Substitutions in a minibinder against a bifunctional isochorismate lyase/aryl carrier protein

The surface this binder covers is a patchwork of loops, helical turns and a strand, where acidic side chains lie among prolines, alanines and leucines. It belongs to a bifunctional isochorismate lyase/aryl carrier protein from the Terrabacteria group. All structures and binding outcomes here are computed predictions, with nothing measured.

Target sequence, possibly a single domain: MALPTIPPYRVPTPEELPDNRVSWRPEPSRSVLLVHDMERHFVNAFPREGEPLDVVVPNIRLLRDRARASGVPVVYCAQPGGQTPEQRGLQLEWWGPGVADPAQEAIIDELAPADGDVLLTKWRYSAFQRTDLRQMLRDWGRDQLIITGVYAHIGCLMTAAEAFQQEVQAFLVADAVADFSLEEHRMALDYAAKRCAVVDTAERLAQDLAARESEVA

Starting binder, 68 residues: VTIYNPENSDGGDPNSPEKQARRKRQSDAFFPWQRAARRYVRAGSLDKPRARRELDRAYAAFRQALSQ

This is the structural model for those sequences.
């Protein structure tokens, strides 16, 4: 609960993105969309109006709607409140006891989960840690993870880095993630592009999913 | 071959009936909690106390499902 008050900042533009080292593109038969930690508690740290969220939230919605249309599973991850000291681990000392208000733990209205979406209860920075995520990907025969949500340099980046180590191609969506500042946002994109992921825009990734959805026909 | 997560998993078949039932209990409790939270946030001052009781009940059911 010791989150900073986040100042407004402009989301990086496509021209500002780092170069990617690899040419991975998402395919609807291989992809899973992760909507990472879009709980009211984390989102309320941002300005109510303006960037980054006025860009980021619509871009998450764009990808989610495309994912649903293309048969790509949509997975929400969210931290439960009321964790025991053992469940919360080192985060207890670092961040404090966390949120215990069920209204603030819920996903924001703008991204409300729908029937057919999947919930992942999240315990650590990486959505892989102490969850069934890797097993779910294997069961679905999918090896591409498209990562959106908050915060870009923490849970989003750590999830992308772990995906790489799990042999899952990660896509960190530059304008569908948000962070404590532009500096940390850019750091996350730069590190990811250099070490573990493809960094690209929501629009281009959505176009890839749409373009490949009809290839069987 | 079974994927093993010793912290949060017993390491058995990921598609076992028991694991499938657990996921279903969690999913069945998750969506009512999300809806109750939305109703509470949008409720006017006269409706807020009732909406809060409904939210707390739905959340308790979700927390029960997590513990199973």
């Amino acid at each position: 609960m010791a989150l900073p008050t986040i100042p407004p900042y402009r989301v990086p533009t496509p021209e500002e993105l780092p170069d990617n080292r690899v040419s991975w593109r998402p395919e609807p038969s291989r992809s899973v969309l992760l909507v990472h930690d879009m709980e009211r508690h984390f989102v309320n740290a941002f300005p109510r109006e303006g960037e980054p969220l006025d860009v980021v939230v619509p871009n998450i919605r764009l990808l989610r709607d495309r994912a649903r249309a293309s048969g790509v599973p949509v997975v929400y991850c969210a931290q439960p409140g009321g964790q025991t000291p053992e469940q919360r681990g080192l985060q207890l000392e670092w961040w404090g006891p966390g949120v215990a208000d069920p209204a603030q733990e819920a996903i924001i209205d703008e991204l409300a989960p729908a029937d057919g979406d999947v919930l992942l209860t999240k315990w650590r920075y990486s959505a892989f840690q102490r969850t069934d995520l890797r097993q779910m990907l294997r069961d679905w025969g999918r090896d591409q993870l498209i990562i959106t949500g908050v915060y870009a340099h923490i849970g989003c980046l750590m999830t992308a880095a772990e995906a790489f180590q799990q042999e899952v191609q990660a896509f960190l969506v530059a304008d569908a993630v948000a962070d404590f500042s532009l500096e940390e946002h850019r750091m996350a994109l730069d590190y990811a592009a250099k070490r573990c992921a493809v960094v690209d825009t929501a629009e281009r990734l959505a176009q890839d999913l749409a373009a490949r959805e009809s290839e069987v026909a | 071959v079974t994927i093993y997560n010793p912290e949060n998993s017993d390491g058995g078949d990921p598609n076992s009936p028991e694991k499938q039932a657990r996921r279903k209990r969690q999913s069945d409790a998750f969506f009512p909690w999300q809806r109750a939270a939305r109703r509470y946030v949008r409720a006017g001052s006269l409706d807020k106390p009732r909406a809060r009781r409904e939210l707390d009940r739905a959340y308790a059911a979700f927390r029960q499902a997590l513990s199973q």

The starting binder relies mainly on its two helices. In the first, Phe30 and Phe31 rest on target Pro113, while Trp33 and Gln34 hydrogen-bond to the target backbone. In the second, Leu55 and Tyr59 cover target Pro102, and Arg52 forms a salt bridge with target Asp101.

Mutant 1. Would P6S be expected to bind the target less well than the starting design? Prediction: No, it would bind better. Binder Pro6, in a loop, has no lasting target contact, and serine only grazes target Trp123, Arg130 and Thr131. However, the binder shifts: its Val1 meets target Asp117 and Val118, and its Thr2 pairs backbone to backbone with Asp117. Binder Pro14, Phe62 and Leu66 lose their packing against target Gln135, Leu119 and Thr121, respectively. Removing the rigid proline may free the N-terminal segment to lie along the target strand. This mutant becomes the running best.

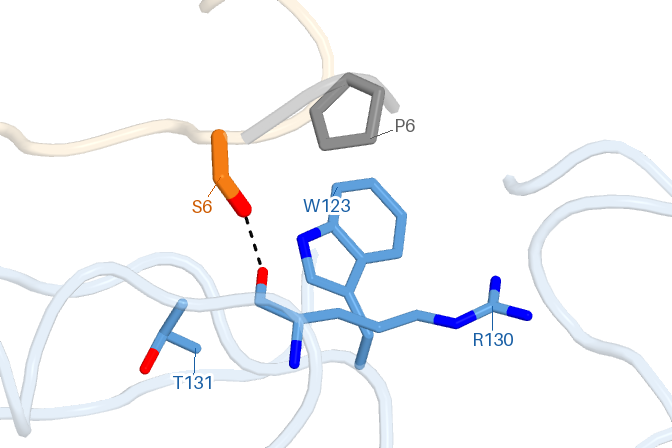
P6S near target Trp123, Arg130 and Thr131, with the old binder laid onto the new pose, the old side chain gray, the new one orange and target residues blue. Throughout, dashed lines are the polar contacts of just the one model drawn; the text goes by what most predictions agree on, which may be fewer bonds.

Mutant 2. Does T2W+N5I+F31H+W33L weaken or strengthen the modelled grip? Prediction: It weakens it greatly. In the running best, strand residue Thr2 bonds to the backbone of target Asp117 and Leu119, and loop residue Asn5 brushes target Thr121 and Trp123. Binder Phe31 covers target Pro113 to Asp115, while Trp33 bonds to target Pro102. The mutant cannot be placed reliably. Losing hydrophobic bulk from the first helix is a plausible cause, but this mutant isolates no substitution. None is kept.

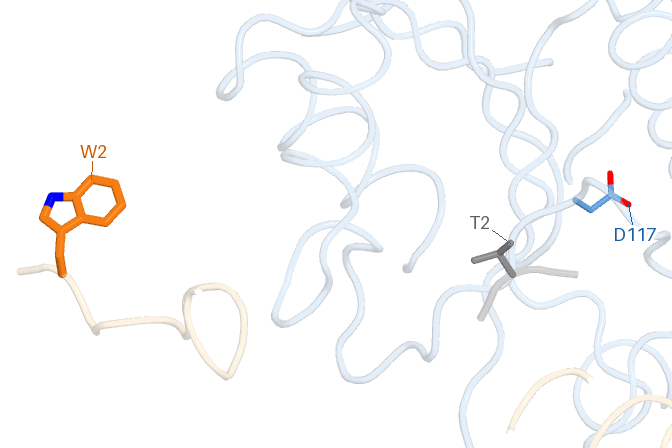
T2W near target Asp117, with the mutant laid onto the earlier pose.

Mutant 3. Is predicted binding increased, decreased or unchanged by Y59R? Prediction: Sharply decreased. Binder Tyr59, in the second helix, lies against target Pro102 and Glu105 and hydrogen-bonds to the glutamate. Arginine could in principle pair with that acid, yet no dependable complex emerges. A flexible, charged chain is probably a poor replacement for a flat ring against proline. Tyr59 stays.

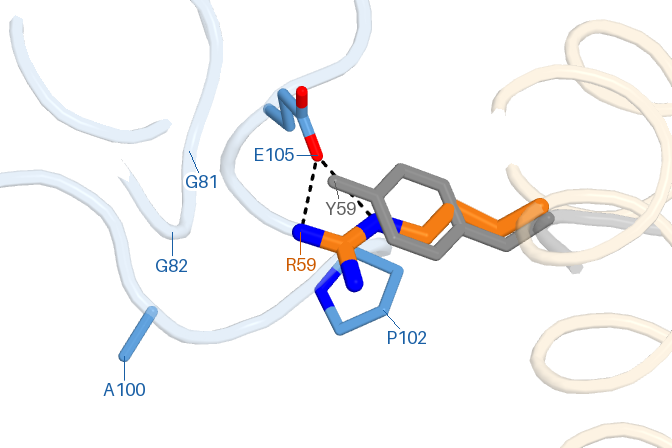
Y59R with target Gly81, Gly82, Ala100, Pro102 and Glu105.

Mutant 4. Would T2I be expected to bind less well than the running best? Prediction: No, it would bind better. Isoleucine preserves the binder strand's backbone bonds to target Asp117 and Leu119 and adds packing against Val118. Binder Val1 also reaches target Leu119, although Tyr4 loses contact with target Leu120. Isoleucine is branched like threonine but lacks the hydroxyl, which likely suits this nonpolar stretch. T2I is carried forward.

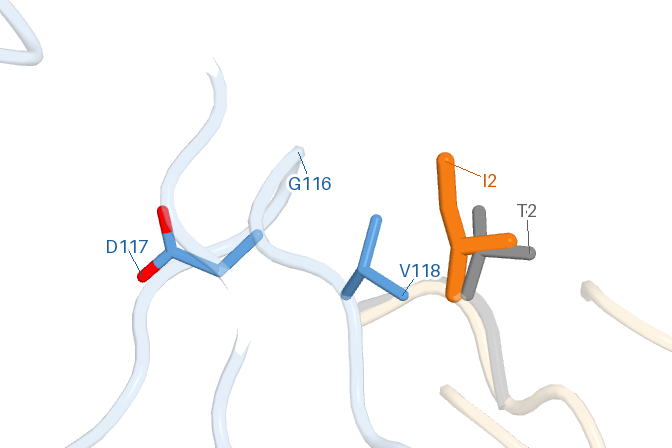
T2I beside target Gly116, Asp117 and Val118.

Mutant 5. Does I3V loosen or tighten the binder's computed hold? Prediction: It loosens it. At this binder strand position, both isoleucine and valine rest against target Leu119, so the contacts alone do not explain the loss. The smaller valine may fill the space less completely. Ile3 stays.

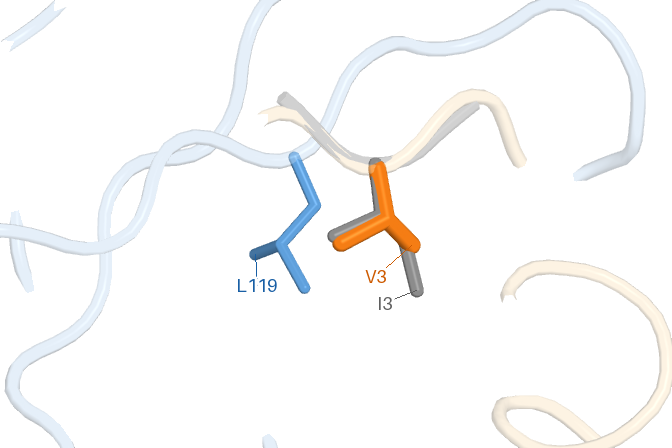
I3V beside target Leu119.

Mutant 6. Does Y40L leave predicted binding increased, decreased or unchanged? Prediction: Essentially unchanged. Binder Tyr40, in the first helix, sits against target Ala103, which leucine hardly reaches. Close packing there appears to contribute little. The running best keeps tyrosine.

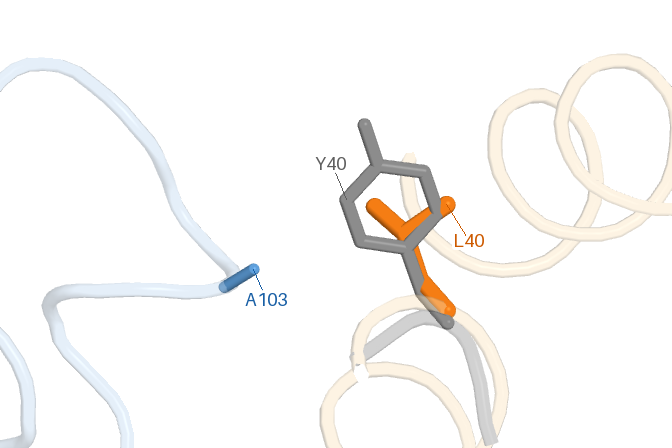
Y40L beside target Ala103.

Mutant 7. Would R38N be expected to bind less well than the running best? Prediction: No, about as well. Binder Arg38, also in the first helix, lies against target Asp109 and forms a salt bridge with it. Asparagine retains the contact without the charge pairing. The bridge may be worth little because water competes for both partners. R38N is not adopted.

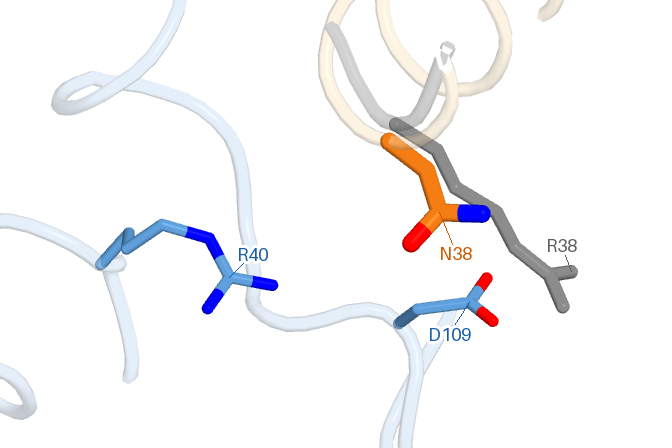
R38N with target Arg40 and Asp109.

Mutant 8. Does F31Y+R52M+L55E weaken or strengthen the modelled grip? Prediction: It weakens it severely. Beforehand, binder Phe31 touches target Ala114 and Asp115. In the second helix, Arg52 pairs with target Asp101 and Leu55 covers target Pro102 and Ala103. The mutant has no trustworthy placement. Methionine cannot form the salt bridge, and glutamate would bring negative charge to a nonpolar patch flanked by acids, but the individual effects cannot be separated. The set is dropped.

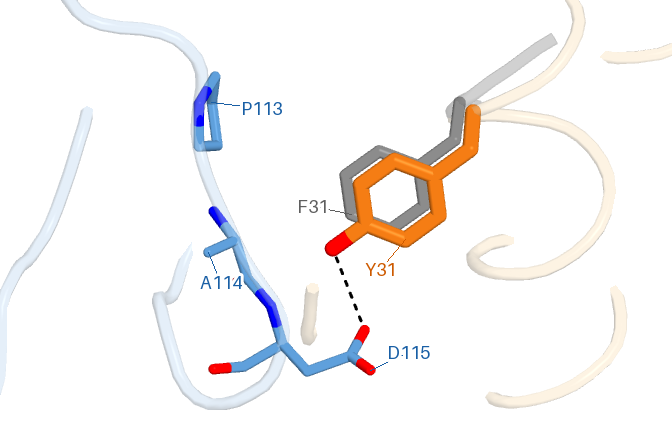
F31Y with target Pro113, Ala114 and Asp115.

Mutant 9. Is computed binding increased, decreased or unchanged by R42N+S45D+F62Y? Prediction: Increased. Binder position 42, in the first helix, only skims target Asp109 with either side chain. In the second helix, position 45 makes no stable contact before or after, while Tyr62 gains a faint touch on target Leu119. These contacts do not account for the improvement. All three substitutions enter the running best.

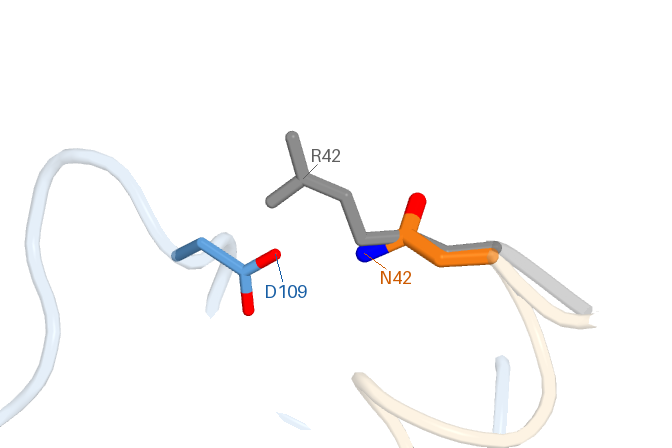
R42N beside target Asp109.

Mutant 10. Would Y59F be expected to bind less well than the running best? Prediction: Yes, less well. Phenylalanine still lies against target Pro102 and Glu105 but has no hydroxyl to bond to the glutamate. Binder Arg63 also loses its bond to the backbone of target Gly81. Taken with the larger loss from arginine, this suggests that both ring and hydroxyl contribute. Tyr59 stays.

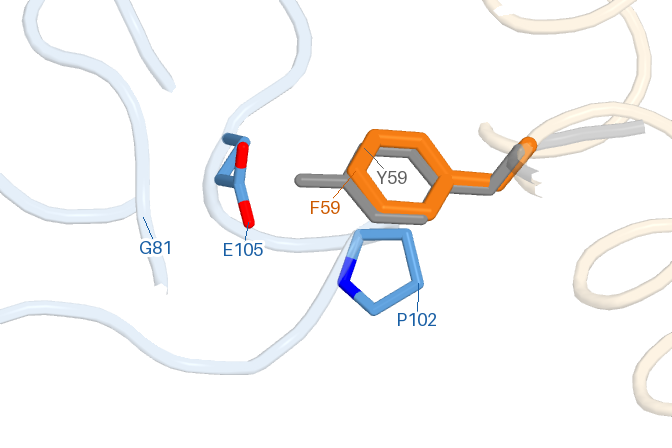
Y59F with target Gly81, Pro102 and Glu105.

Mutant 11. Does N5D+E7R+S9D+F31Y loosen or tighten the predicted hold? Prediction: It tightens it. In the binder loop, Asp5 turns a glancing contact with target Thr121 into packing and a hydrogen bond. Arg7 rests on target Trp123 as glutamate did. Asp9, replacing a serine with no lasting contact, comes near the like charge of target Asp132, a possible cost. In the first helix, Tyr31 adds hydrogen bonds to the backbone of target Ala114 and Asp115 and to the Asp115 side chain. Binder Arg63 loses its bond to target Gly81. The new polar contacts plausibly outweigh the costs, though this mutant cannot apportion credit. Tyrosine's presence here also points to R52M or L55E as the likelier trouble in mutant 8. All four substitutions are kept.

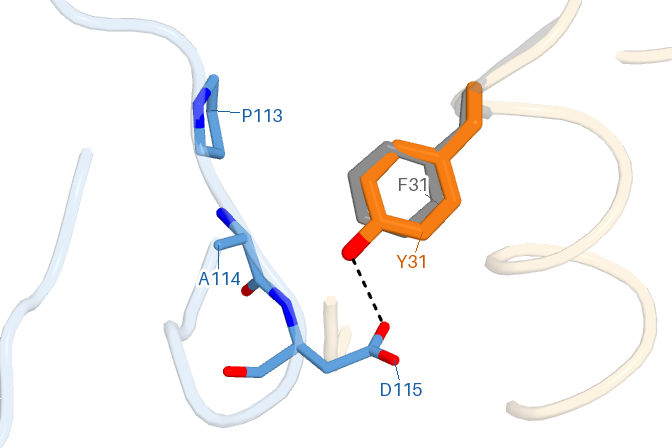
F31Y beside target Pro113, Ala114 and Asp115.

Mutant 12. Is modelled binding increased, decreased or unchanged by D5N+W33Y+Q34V+A37L? Prediction: Greatly decreased. In the running best, Asp5 bonds to target Thr121, while Trp33 and Gln34 bond to the backbone of target Pro102 and Ile107, respectively. Binder Ala37, a helical turn away, lightly touches target Arg40, Pro102, Ala103 and Ala106. No convincing bound arrangement remains. Valine cannot reproduce glutamine's side-chain bond, and leucine may crowd the space around alanine, but any of the substitutions could contribute. None is kept.

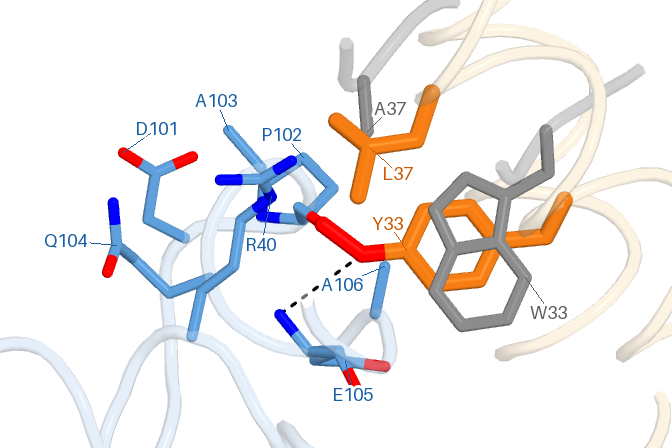
W33Y+A37L with target Arg40 and Asp101 through Ala106.

Mutant 13. Would W33L be expected to bind less well than the running best? Prediction: Yes, far less well. Binder Trp33 spreads over target Glu105 and Ala106 and hydrogen-bonds to the backbone of Pro102. Leucine has neither the broad ring nor its NH donor, which probably explains why the binder's position becomes uncertain. This substitution may also have been enough to undo mutant 2. Trp33 stays.

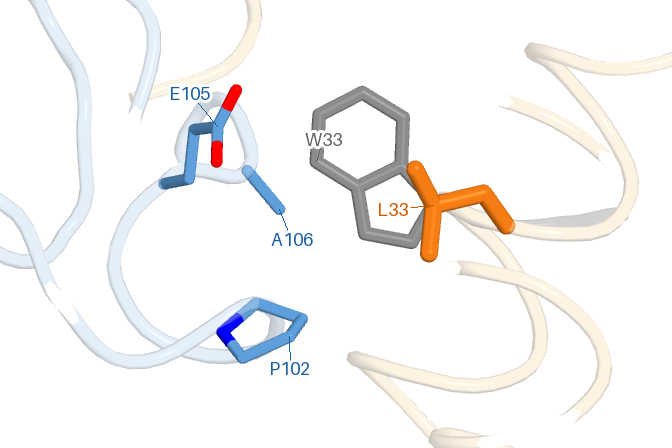
W33L near target Pro102, Glu105 and Ala106, with the mutant laid onto the earlier pose.

Mutant 14. Does G12D+Y31K+Q64E weaken or strengthen the computed grip? Prediction: It weakens it greatly. Binder Gly12, in the loop, and Gln64, in the second helix, have no persistent target contacts, whereas Tyr31 engages target Ala114 and Asp115. The mutant yields no reliable complex. Loss of the tyrosine is the natural suspect, even though lysine complements the nearby acid, but replacing a flexible glycine or adding negative charge could also matter. The set is dropped.

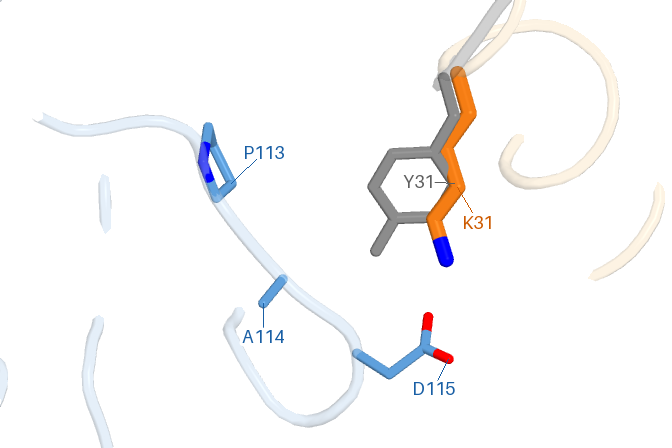
Y31K near target Pro113, Ala114 and Asp115, with the mutant laid onto the earlier pose.

Mutant 15. Is predicted binding increased, decreased or unchanged by D5N? Prediction: Decreased. Binder Asp5 nestles against target Thr121 and hydrogen-bonds to it, while asparagine only brushes it. Binder Ser6 also loses a bond to the backbone of target Arg130, and Arg7 comes off target Trp123. This reversal isolates a benefit from Asp5, whose carboxylate may be the better hydrogen-bond acceptor and so steady the loop. Asp5 stays.

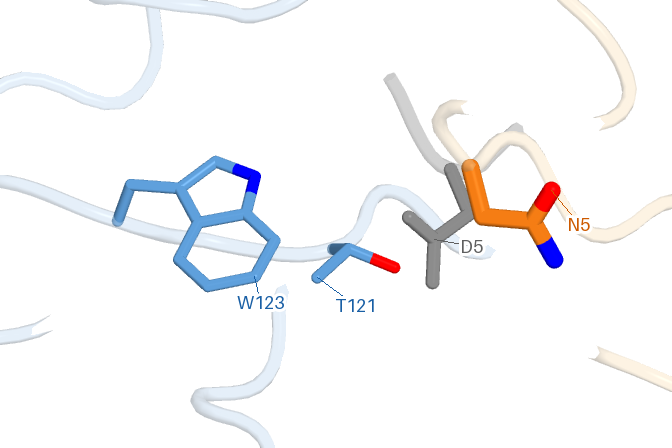
D5N with target Thr121 and Trp123.

The best design overall is mutant 11, which carries T2I+N5D+P6S+E7R+S9D+F31Y+R42N+S45D+F62Y. It is predicted to bind far better than the start, with a confidently modelled interface.

Final sequence: VIIYDSRNDDGGDPNSPEKQARRKRQSDAFYPWQRAARRYVNAGDLDKPRARRELDRAYAAYRQALSQ

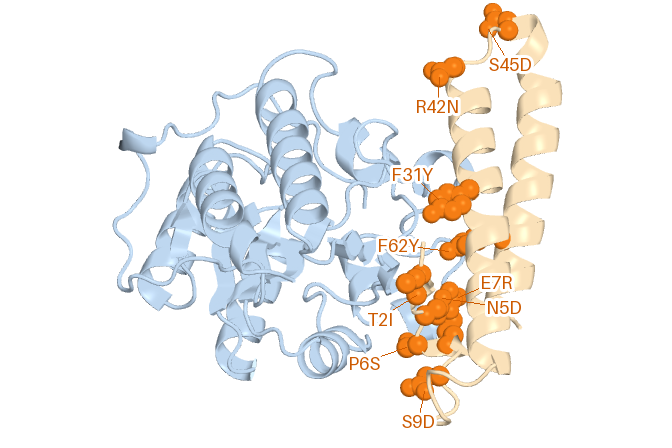
The whole final complex, with the target pale blue, the binder pale orange and side chains that differ from the start as orange spheres.

The predictions favor a binder whose N-terminal strand pairs with the target backbone from Asp117 to Thr121. They prefer isoleucine at binder positions 2 and 3, with Tyr4 continuing the pairing, followed by aspartate at 5 and serine rather than proline at 6.

On the helices, they favor aromatic side chains that also donate hydrogen bonds: Trp33 and Tyr59 at target Pro102 and Glu105 and, less certainly, Tyr31 at target Ala114 and Asp115. Binder Gln34, Ala37, Arg52 and Leu55 seem worth preserving, although they change only in groups. Position 38 tolerates asparagine, and position 40 leucine. The predictions argue against shrinking Ile3, neutralizing Asp5, removing the Tyr59 hydroxyl, or trading the key rings for aliphatic or charged side chains, even where a target acid lies close by.